# Fitting a minibinder to a ketosteroid isomerase-related protein

The target, a ketosteroid isomerase-related protein from Streptosporangiaceae: MSVERSPQEAVTALYDAFLAGDFGAVELVLADDVQYTYLSGGPSPQRLTRRGKAEVRSFLMDISQQADLQDFSVHRILPSATTVVVQGSETARLKQQGIAVTSDWVQVFDVQAGAITHMAEYSIPVPSPTAES

The starting binder, 67 residues long: SNKEDEKFVLIFVFALEKGIFDDEVLAESFKMLENGDLEGLEKYVRDKLPDYVDELEEKIKEFDEEN

Predicted starting complex, target first:
């Protein structure tokens, strides 16, 4: 009998799977009816929503194919009951444009029975003072 | 602390649910998260959501009574 993941363990498993490019493992930590909301700030703000684990998995796969993640840093993890708030930053190179974008973000997760039922990400780009040497 | 972290989440999620986030609000909230500035976050959310201050205070009171 498997032990049910805590909310923080579910989030950690998601990050590990995504960073490994293991989208089968990504799907295993998502609830069937998961909802993902992504809000991007900056000069061209974006909002999107995906529903269901197949759509969310496909969205995450598409992101990984369009950008090379060069840095992914978790700064704070704040679990509270079944909610997990994670604050961090990332640098990703956009393959078509050939440029690197650094962003500060927060992600909010709801977890039930060891599976993520809701994800929200709020991301804003930050100035990059120098090109990587 | 766990208790301060839990209260931080309560206030932050409250703000998210009321839909106040734009670039400025997110940037200031991220600084408060990174620095653990609970008092700053509470004041900031009250200033941005004056119509919901009573509701926020009730949620904080319920949290404090459980802890």
């Amino acid at each position: 009998m498997s032990v049910e993941r805590s909310p923080q363990e579910a989030v950690t498993a998601l990050y590990d799977a995504f960073l490994a490019g293991d989208f089968g493992a990504v799907e295993l930590v998502l609830a069937d009816d998961v909802q993902y909301t992504y809000l991007s700030g900056g000069p061209s703000p974006q909002r999107l929503t995906r529903r269901g684990k197949a759509e969310v998995r496909s969205f995450l796969m598409d992101i990984s194919q369009q950008a090379d993640l060069q840095d992914f840093s978790v700064h704070r993890i704040l679990p509270s009951a079944t909610t997990v708030v994670v604050q961090g930053s990332e640098t990703a190179r956009l393959k078509q444009q050939g440029i690197a974008v650094t962003s500060d973000w927060v992600q909010v997760f709801d977890v039930q029975a060891g599976a993520i039922t809701h994800m929200a990400e709020y991301s804003i780009p930050v100035p990059s003072p120098t090109a990587e040497s | 602390s766990n208790k301060e972290d839990e209260k931080f989440v309560l206030i932050f999620v409250f703000a998210l649910e009321k839909g106040i986030f734009d670039d400025e609000v997110l940037a200031e909230s991220f600084k408060m998260l990174e620095n653990g500035d609970l008092e700053g976050l509470e004041k900031y959310v009250r200033d941005k959501l004056p119509d919901y201050v009573d509701e926020l205070e009730e949620k904080i009171k319920e949290f404090d009574e459980e802890n």

The site consists mostly of target strands, where hydrophobic residues such as Leu78, Val85, Val106 and Ile124 lie alongside Tyr122 and the polar Arg76, Ser80 and Gln87. The binder meets it with its first two helices.

All structures and binding outcomes here are computed, and none is measured. Each candidate makes one replacement in the binder and is compared with the working design, the best one so far.

## Helix 1 and the N-terminus

Should leucine 16 to valine be avoided? Yes, predicted binding drops. Leu16, in helix 1, rests against the target's Tyr122, and with valine no reliable binding pose emerges. The shorter side chain may fall short of the ring.

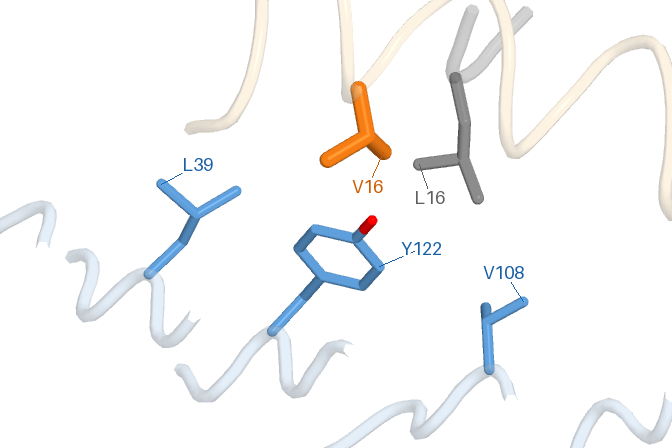
Leucine 16 to valine near Leu39, Val108 and Tyr122, with the old side chain gray, the new one orange and target residues blue. Dashes in these pictures mark polar contacts in a single prediction; the description keeps to bonds found in a majority of the models.

Is phenylalanine 12 to valine worth pursuing? No, it is predicted to bind worse. Phe12, a turn earlier, lies against the target's Val106, while the candidate has no dependable pose. Valine probably leaves hydrophobic space unfilled.

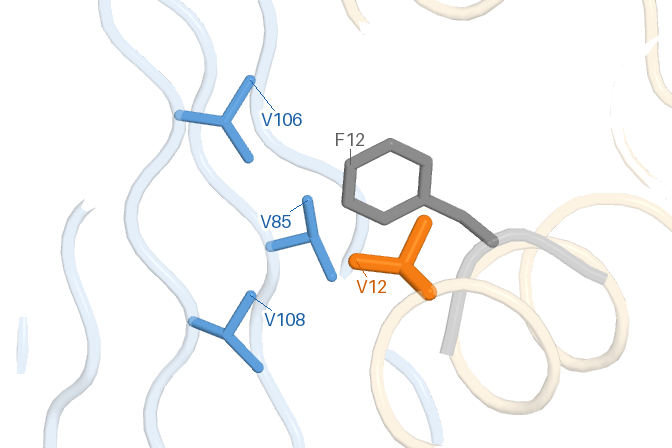
Phenylalanine 12 to valine near the target's Val85, Val106 and Val108.

Any binding benefit from glutamate 6 to aspartate? Yes, a predicted benefit. Glu6 simply leans on the target's Ser80, whereas Asp6 hydrogen-bonds to it, perhaps because the shorter chain positions its carboxylate better. The binder's Ser1 also gains a hydrogen bond to the backbone of target Pro79, and its Ile20 meets target Leu39 and Tyr122. Asp6 enters the working design.

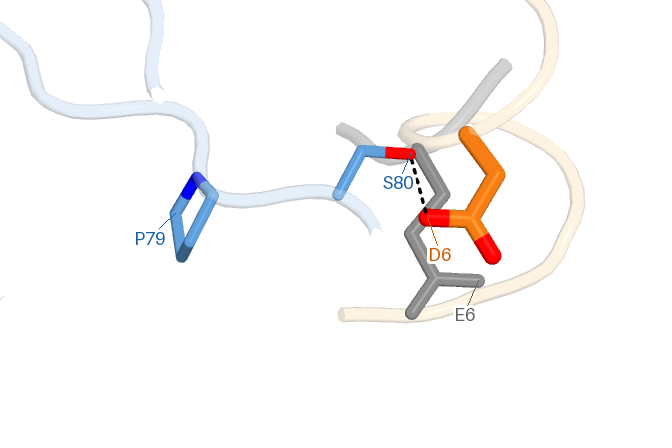
Glutamate 6 to aspartate near the target's Pro79 and Ser80.

Should valine 9 to leucine be avoided? Yes, predicted binding falls sharply. Val9 nestles among the target's Leu78, Ser80 and Val85, and leucine leaves the pose uncertain. The spot may be too snug for a longer side chain.

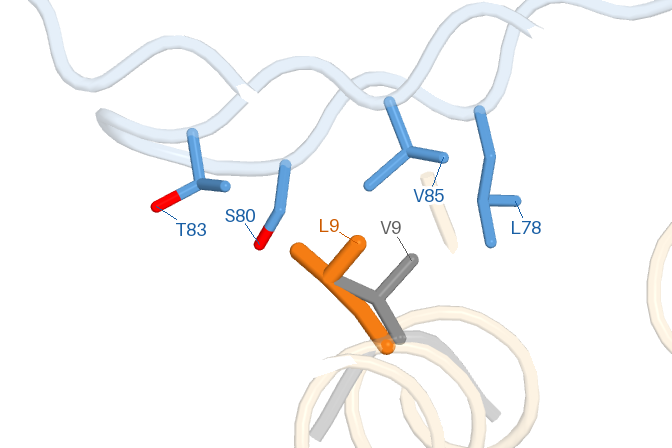
Valine 9 to leucine near the target's Leu78, Ser80, Thr83 and Val85.

Is serine 1 to leucine worth pursuing? No, modelled binding is weaker. The terminal serine's hydrogen bond to target Pro79 disappears, and leucine finds no lasting partner. Binder Asp5 gains a salt bridge to target Arg76, but binder Phe8 and Phe30 lose touch with target Leu78 and Tyr122, respectively.

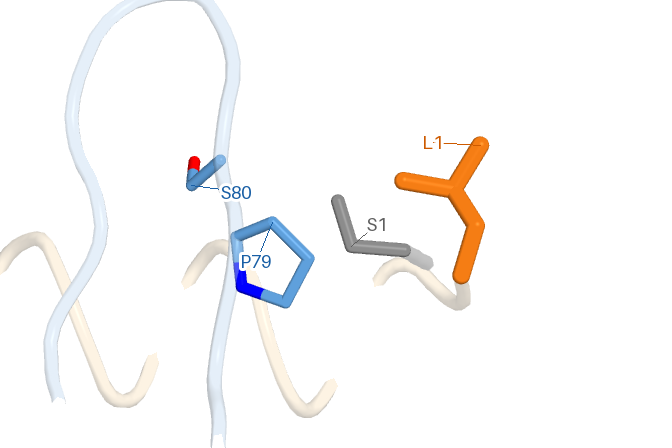
Serine 1 to leucine near the target's Pro79 and Ser80.

Any binding benefit from phenylalanine 12 to tryptophan? None; it is a large predicted liability. Phe12 now covers the target's Val85 and Val106, and the bigger ring gives no trustworthy pose. Since valine also fares worse, this position seems to need a close match in size.

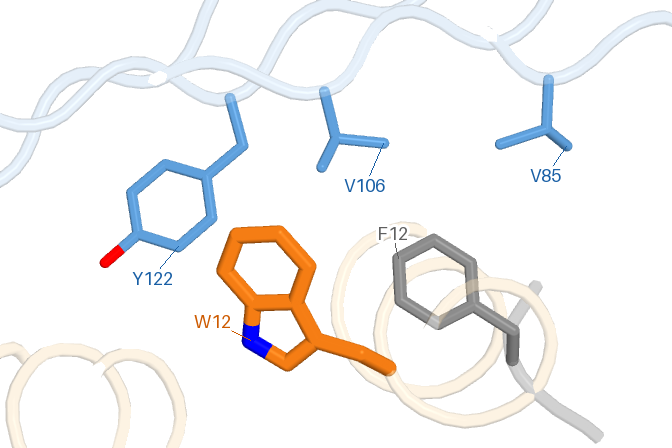
Phenylalanine 12 to tryptophan near the target's Val85, Val106 and Tyr122.

## Helix 2 and the loop leading into it

Should phenylalanine 30 to tyrosine be avoided? Yes, computed binding drops steeply. From helix 2, Phe30 presses against the target's Asp104, Trp105, Val106, Tyr122 and Ile124. Tyrosine yields no convincing pose, possibly because its hydroxyl lacks room or a hydrogen-bond partner.

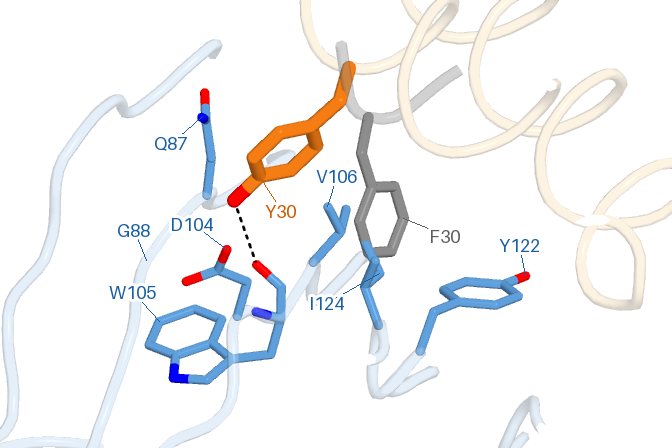
Phenylalanine 30 to tyrosine near the target's Asp104, Trp105, Val106, Tyr122 and Ile124.

Is isoleucine 20 to alanine worth pursuing? Yes, it is predicted to bind better. This loop residue gives up the target's Leu39 but keeps Tyr122. Elsewhere, binder Val13 reaches target Val108, and binder Ser1 loses its hydrogen bond. Less bulk may let helix 1 settle more comfortably. Ala20 is carried forward.

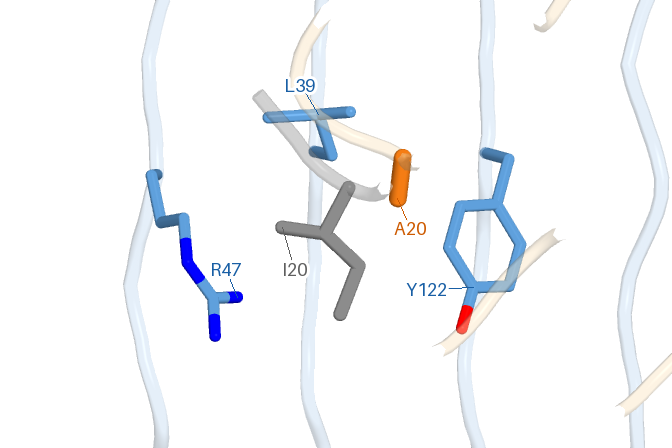
Isoleucine 20 to alanine near the target's Leu39, Arg47 and Tyr122.

Any binding benefit from phenylalanine 30 to leucine? None, and the predicted cost is large. Leucine retains the target's Val106 and Ile124 but loses Asp104, Trp105, Tyr122 and a backbone hydrogen bond to Gln87. Taken with the tyrosine result, this suggests a site suited to a flat, unsubstituted ring.

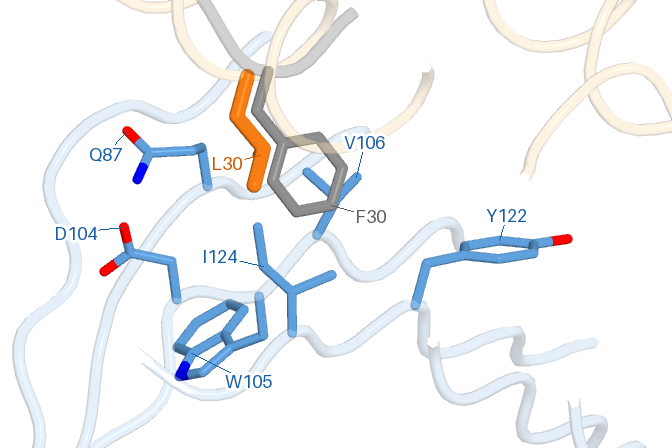
Phenylalanine 30 to leucine near the target's Gln87, Trp105, Val106, Tyr122 and Ile124.

Should leucine 33 to threonine be avoided? Yes, expected binding declines. Both residues touch the target's Gln87, but threonine loses the backbone hydrogen bond to Arg76. Binder Phe30's bond to target Gln87 also goes, as does binder Val13's contact with target Val108. Threonine, branched close to the backbone, may unsettle this part of helix 2.

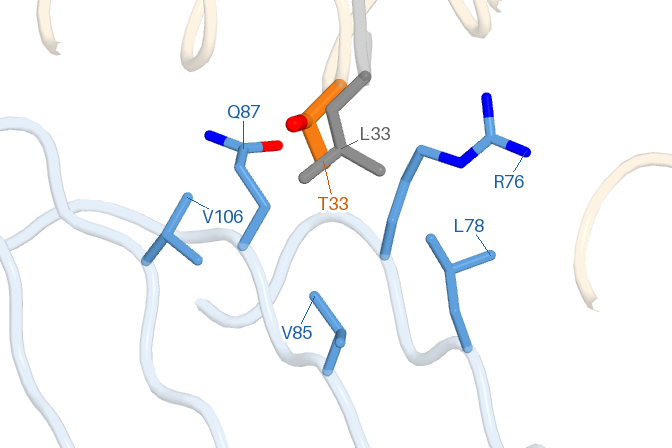
Leucine 33 to threonine near the target's Arg76, Val85 and Gln87.

## The rim of the interface and the helices behind it

Is phenylalanine 8 to tyrosine worth pursuing? No, it is predicted to bind worse. Phe8, in helix 1, only grazes the target's Leu78 at this stage, and tyrosine holds no stable contact. Binder Phe30 also loses its bond to target Gln87, hinting at effects beyond the replaced residue.

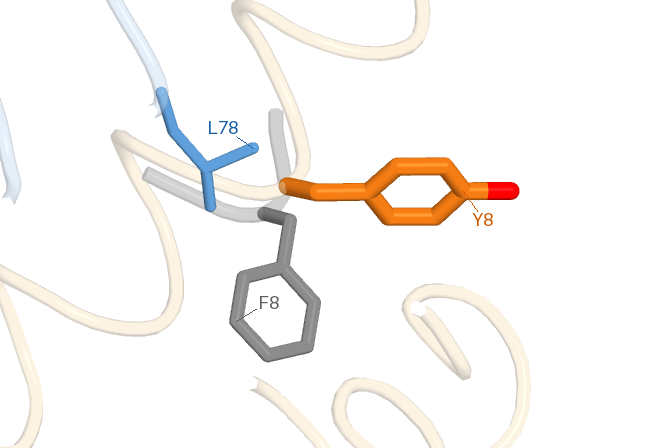
Phenylalanine 8 to tyrosine near the target's Leu78.

Any binding benefit from phenylalanine 21 to tyrosine? Yes, modelled binding improves. The ring at this loop position stays against the target's Leu39 and Arg47 and adds a hydrogen bond to Arg47. Here a hydroxyl appears to have a ready partner. Tyr21 joins the working design.

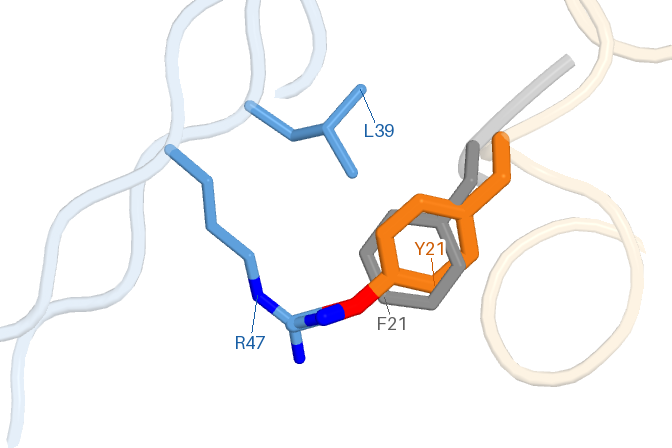
Phenylalanine 21 to tyrosine near the target's Leu39 and Arg47.

Should leucine 38 to valine be avoided? Yes, predicted binding falls a long way. Neither side chain, in helix 3, keeps contact with the target, yet binder Tyr21 loses both its packing and its hydrogen bond with target Arg47. Valine favors helices less than leucine does and may disturb the fold supporting the interface.

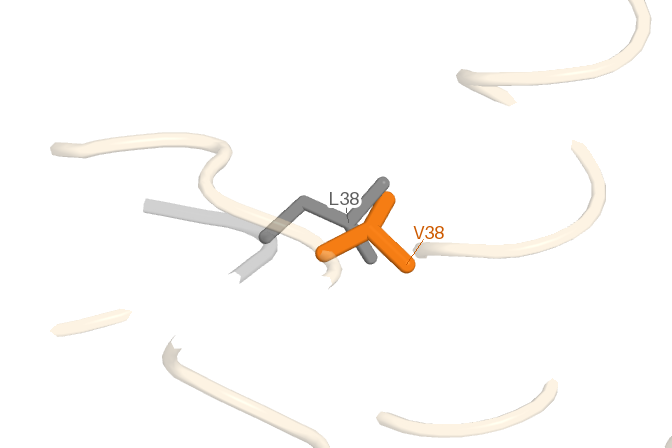
Leucine 38 to valine, with no target residue close enough to draw.

Is glutamate 57 to aspartate worth pursuing? Not for binding, which is predicted to stay about the same. This helix 4 position has no regular target contact either way, and the charge is preserved. The working design keeps Glu57.

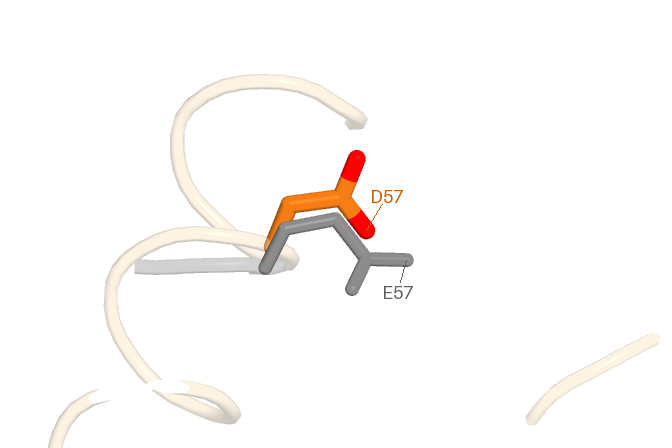
Glutamate 57 to aspartate, with no target residue close enough to draw.

## Helix 1 along the target's strands

Any binding benefit from phenylalanine 8 to leucine? None; the predicted penalty is heavy. Leucine still meets the target's Leu78, and binder Glu34 gains target His75. However, binder Val13, Leu26 and Phe30 lose their links to target Val108, Tyr122 and Gln87, respectively. The phenyl ring may help hold the binder's helices in place.

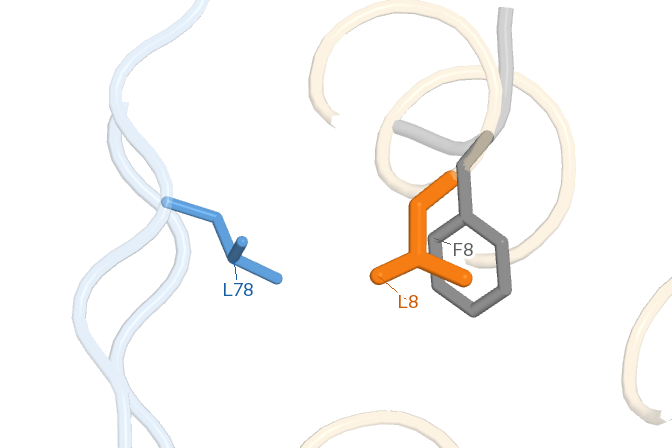
Phenylalanine 8 to leucine near the target's Leu78.

Should phenylalanine 8 to proline be avoided? Yes, computed binding is far weaker. Proline loses the target's Leu78, and the pose shifts. Binder Asp6 and Leu10 move onto that leucine, Asp6 loses its bond to target Ser80, and binder Val9 trades target Ser80 and Val85 for Arg76. Lacking a backbone amide hydrogen, proline probably distorts the helix.

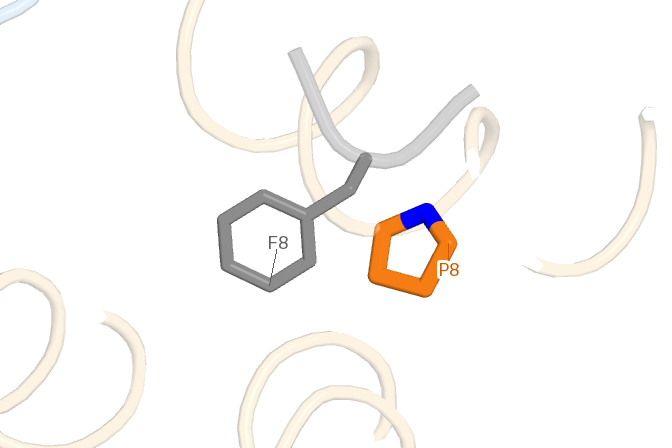
Phenylalanine 8 to proline, with the old binder overlaid on the new pose and no target residue close enough to draw.

Is valine 9 to leucine worth pursuing now that Ala20 and Tyr21 are present? No, it is again predicted to bind worse. This time leucine touches the target's Leu78 and Val85, though not Ser80. Binder Tyr21 loses its bond to target Arg47, and binder Asp23 leaves target Gly41. The extra length may nudge the binder out of position.

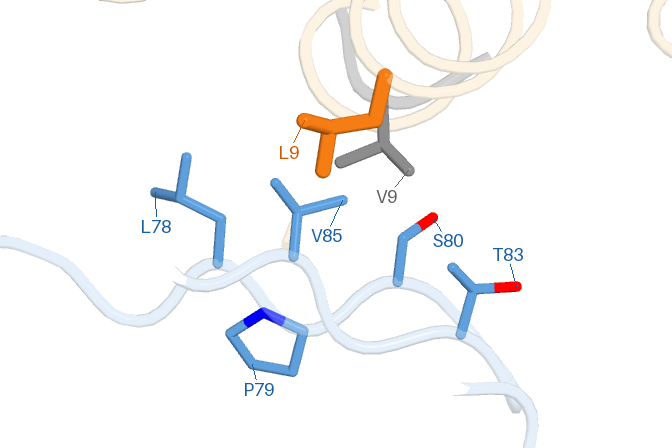
Valine 9 to leucine near the target's Leu78, Pro79, Ser80 and Val85.

Any binding benefit from glutamate 17 to serine? None; it is a major predicted liability. Glu17 just brushes the target's Tyr122, serine makes no persistent contact, and binder Asp6 gains packing against target Ser80. These small changes do not explain so large a drop.

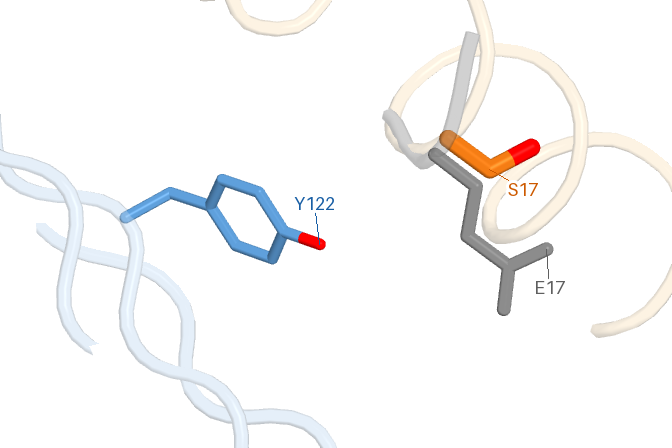
Glutamate 17 to serine near the target's Tyr122.

## What this target wants

The best design overall combines Asp6, Ala20 and Tyr21: SNKEDDKFVLIFVFALEKGAYDDEVLAESFKMLENGDLEGLEKYVRDKLPDYVDELEEKIKEFDEEN

It is predicted to bind far better than the starting binder, and its interface is modelled with confidence.

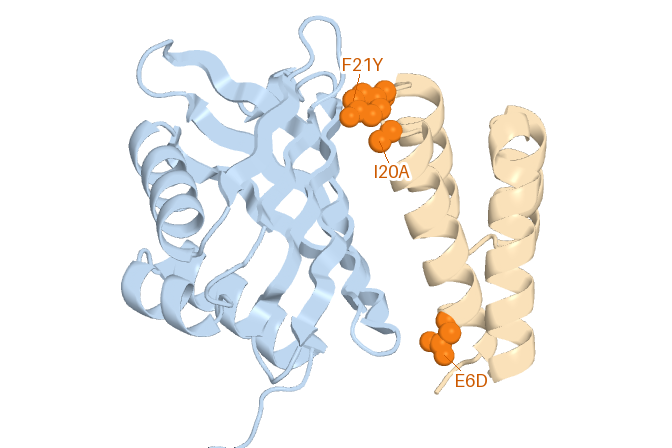
The final complex, with the target pale blue, the binder pale orange and side chains that differ from the start as orange spheres.

The predictions favor a closely fitted hydrophobic center. On helix 1, that means compact Val9 against the target's Leu78 and Val85, Phe12 over its Val85 and Val106, and Leu16 at its Tyr122. Helix 2 needs Phe30 across the target's Val106, Tyr122 and Ile124, with Leu33 beside its Arg76 and Gln87.

At the edges, they favor polar groups with a partner in reach: Asp6 for the target's Ser80 and Tyr21 for its Arg47. Position 20 does better with a small alanine than with isoleucine.

They argue against resizing the central side chains, adding a hydroxyl to Phe8 or Phe30, or putting proline at position 8. They also favor keeping the binder's Ser1, Phe8, Glu17 and Leu38, where replacements lower predicted binding even though these residues touch the target lightly or not at all.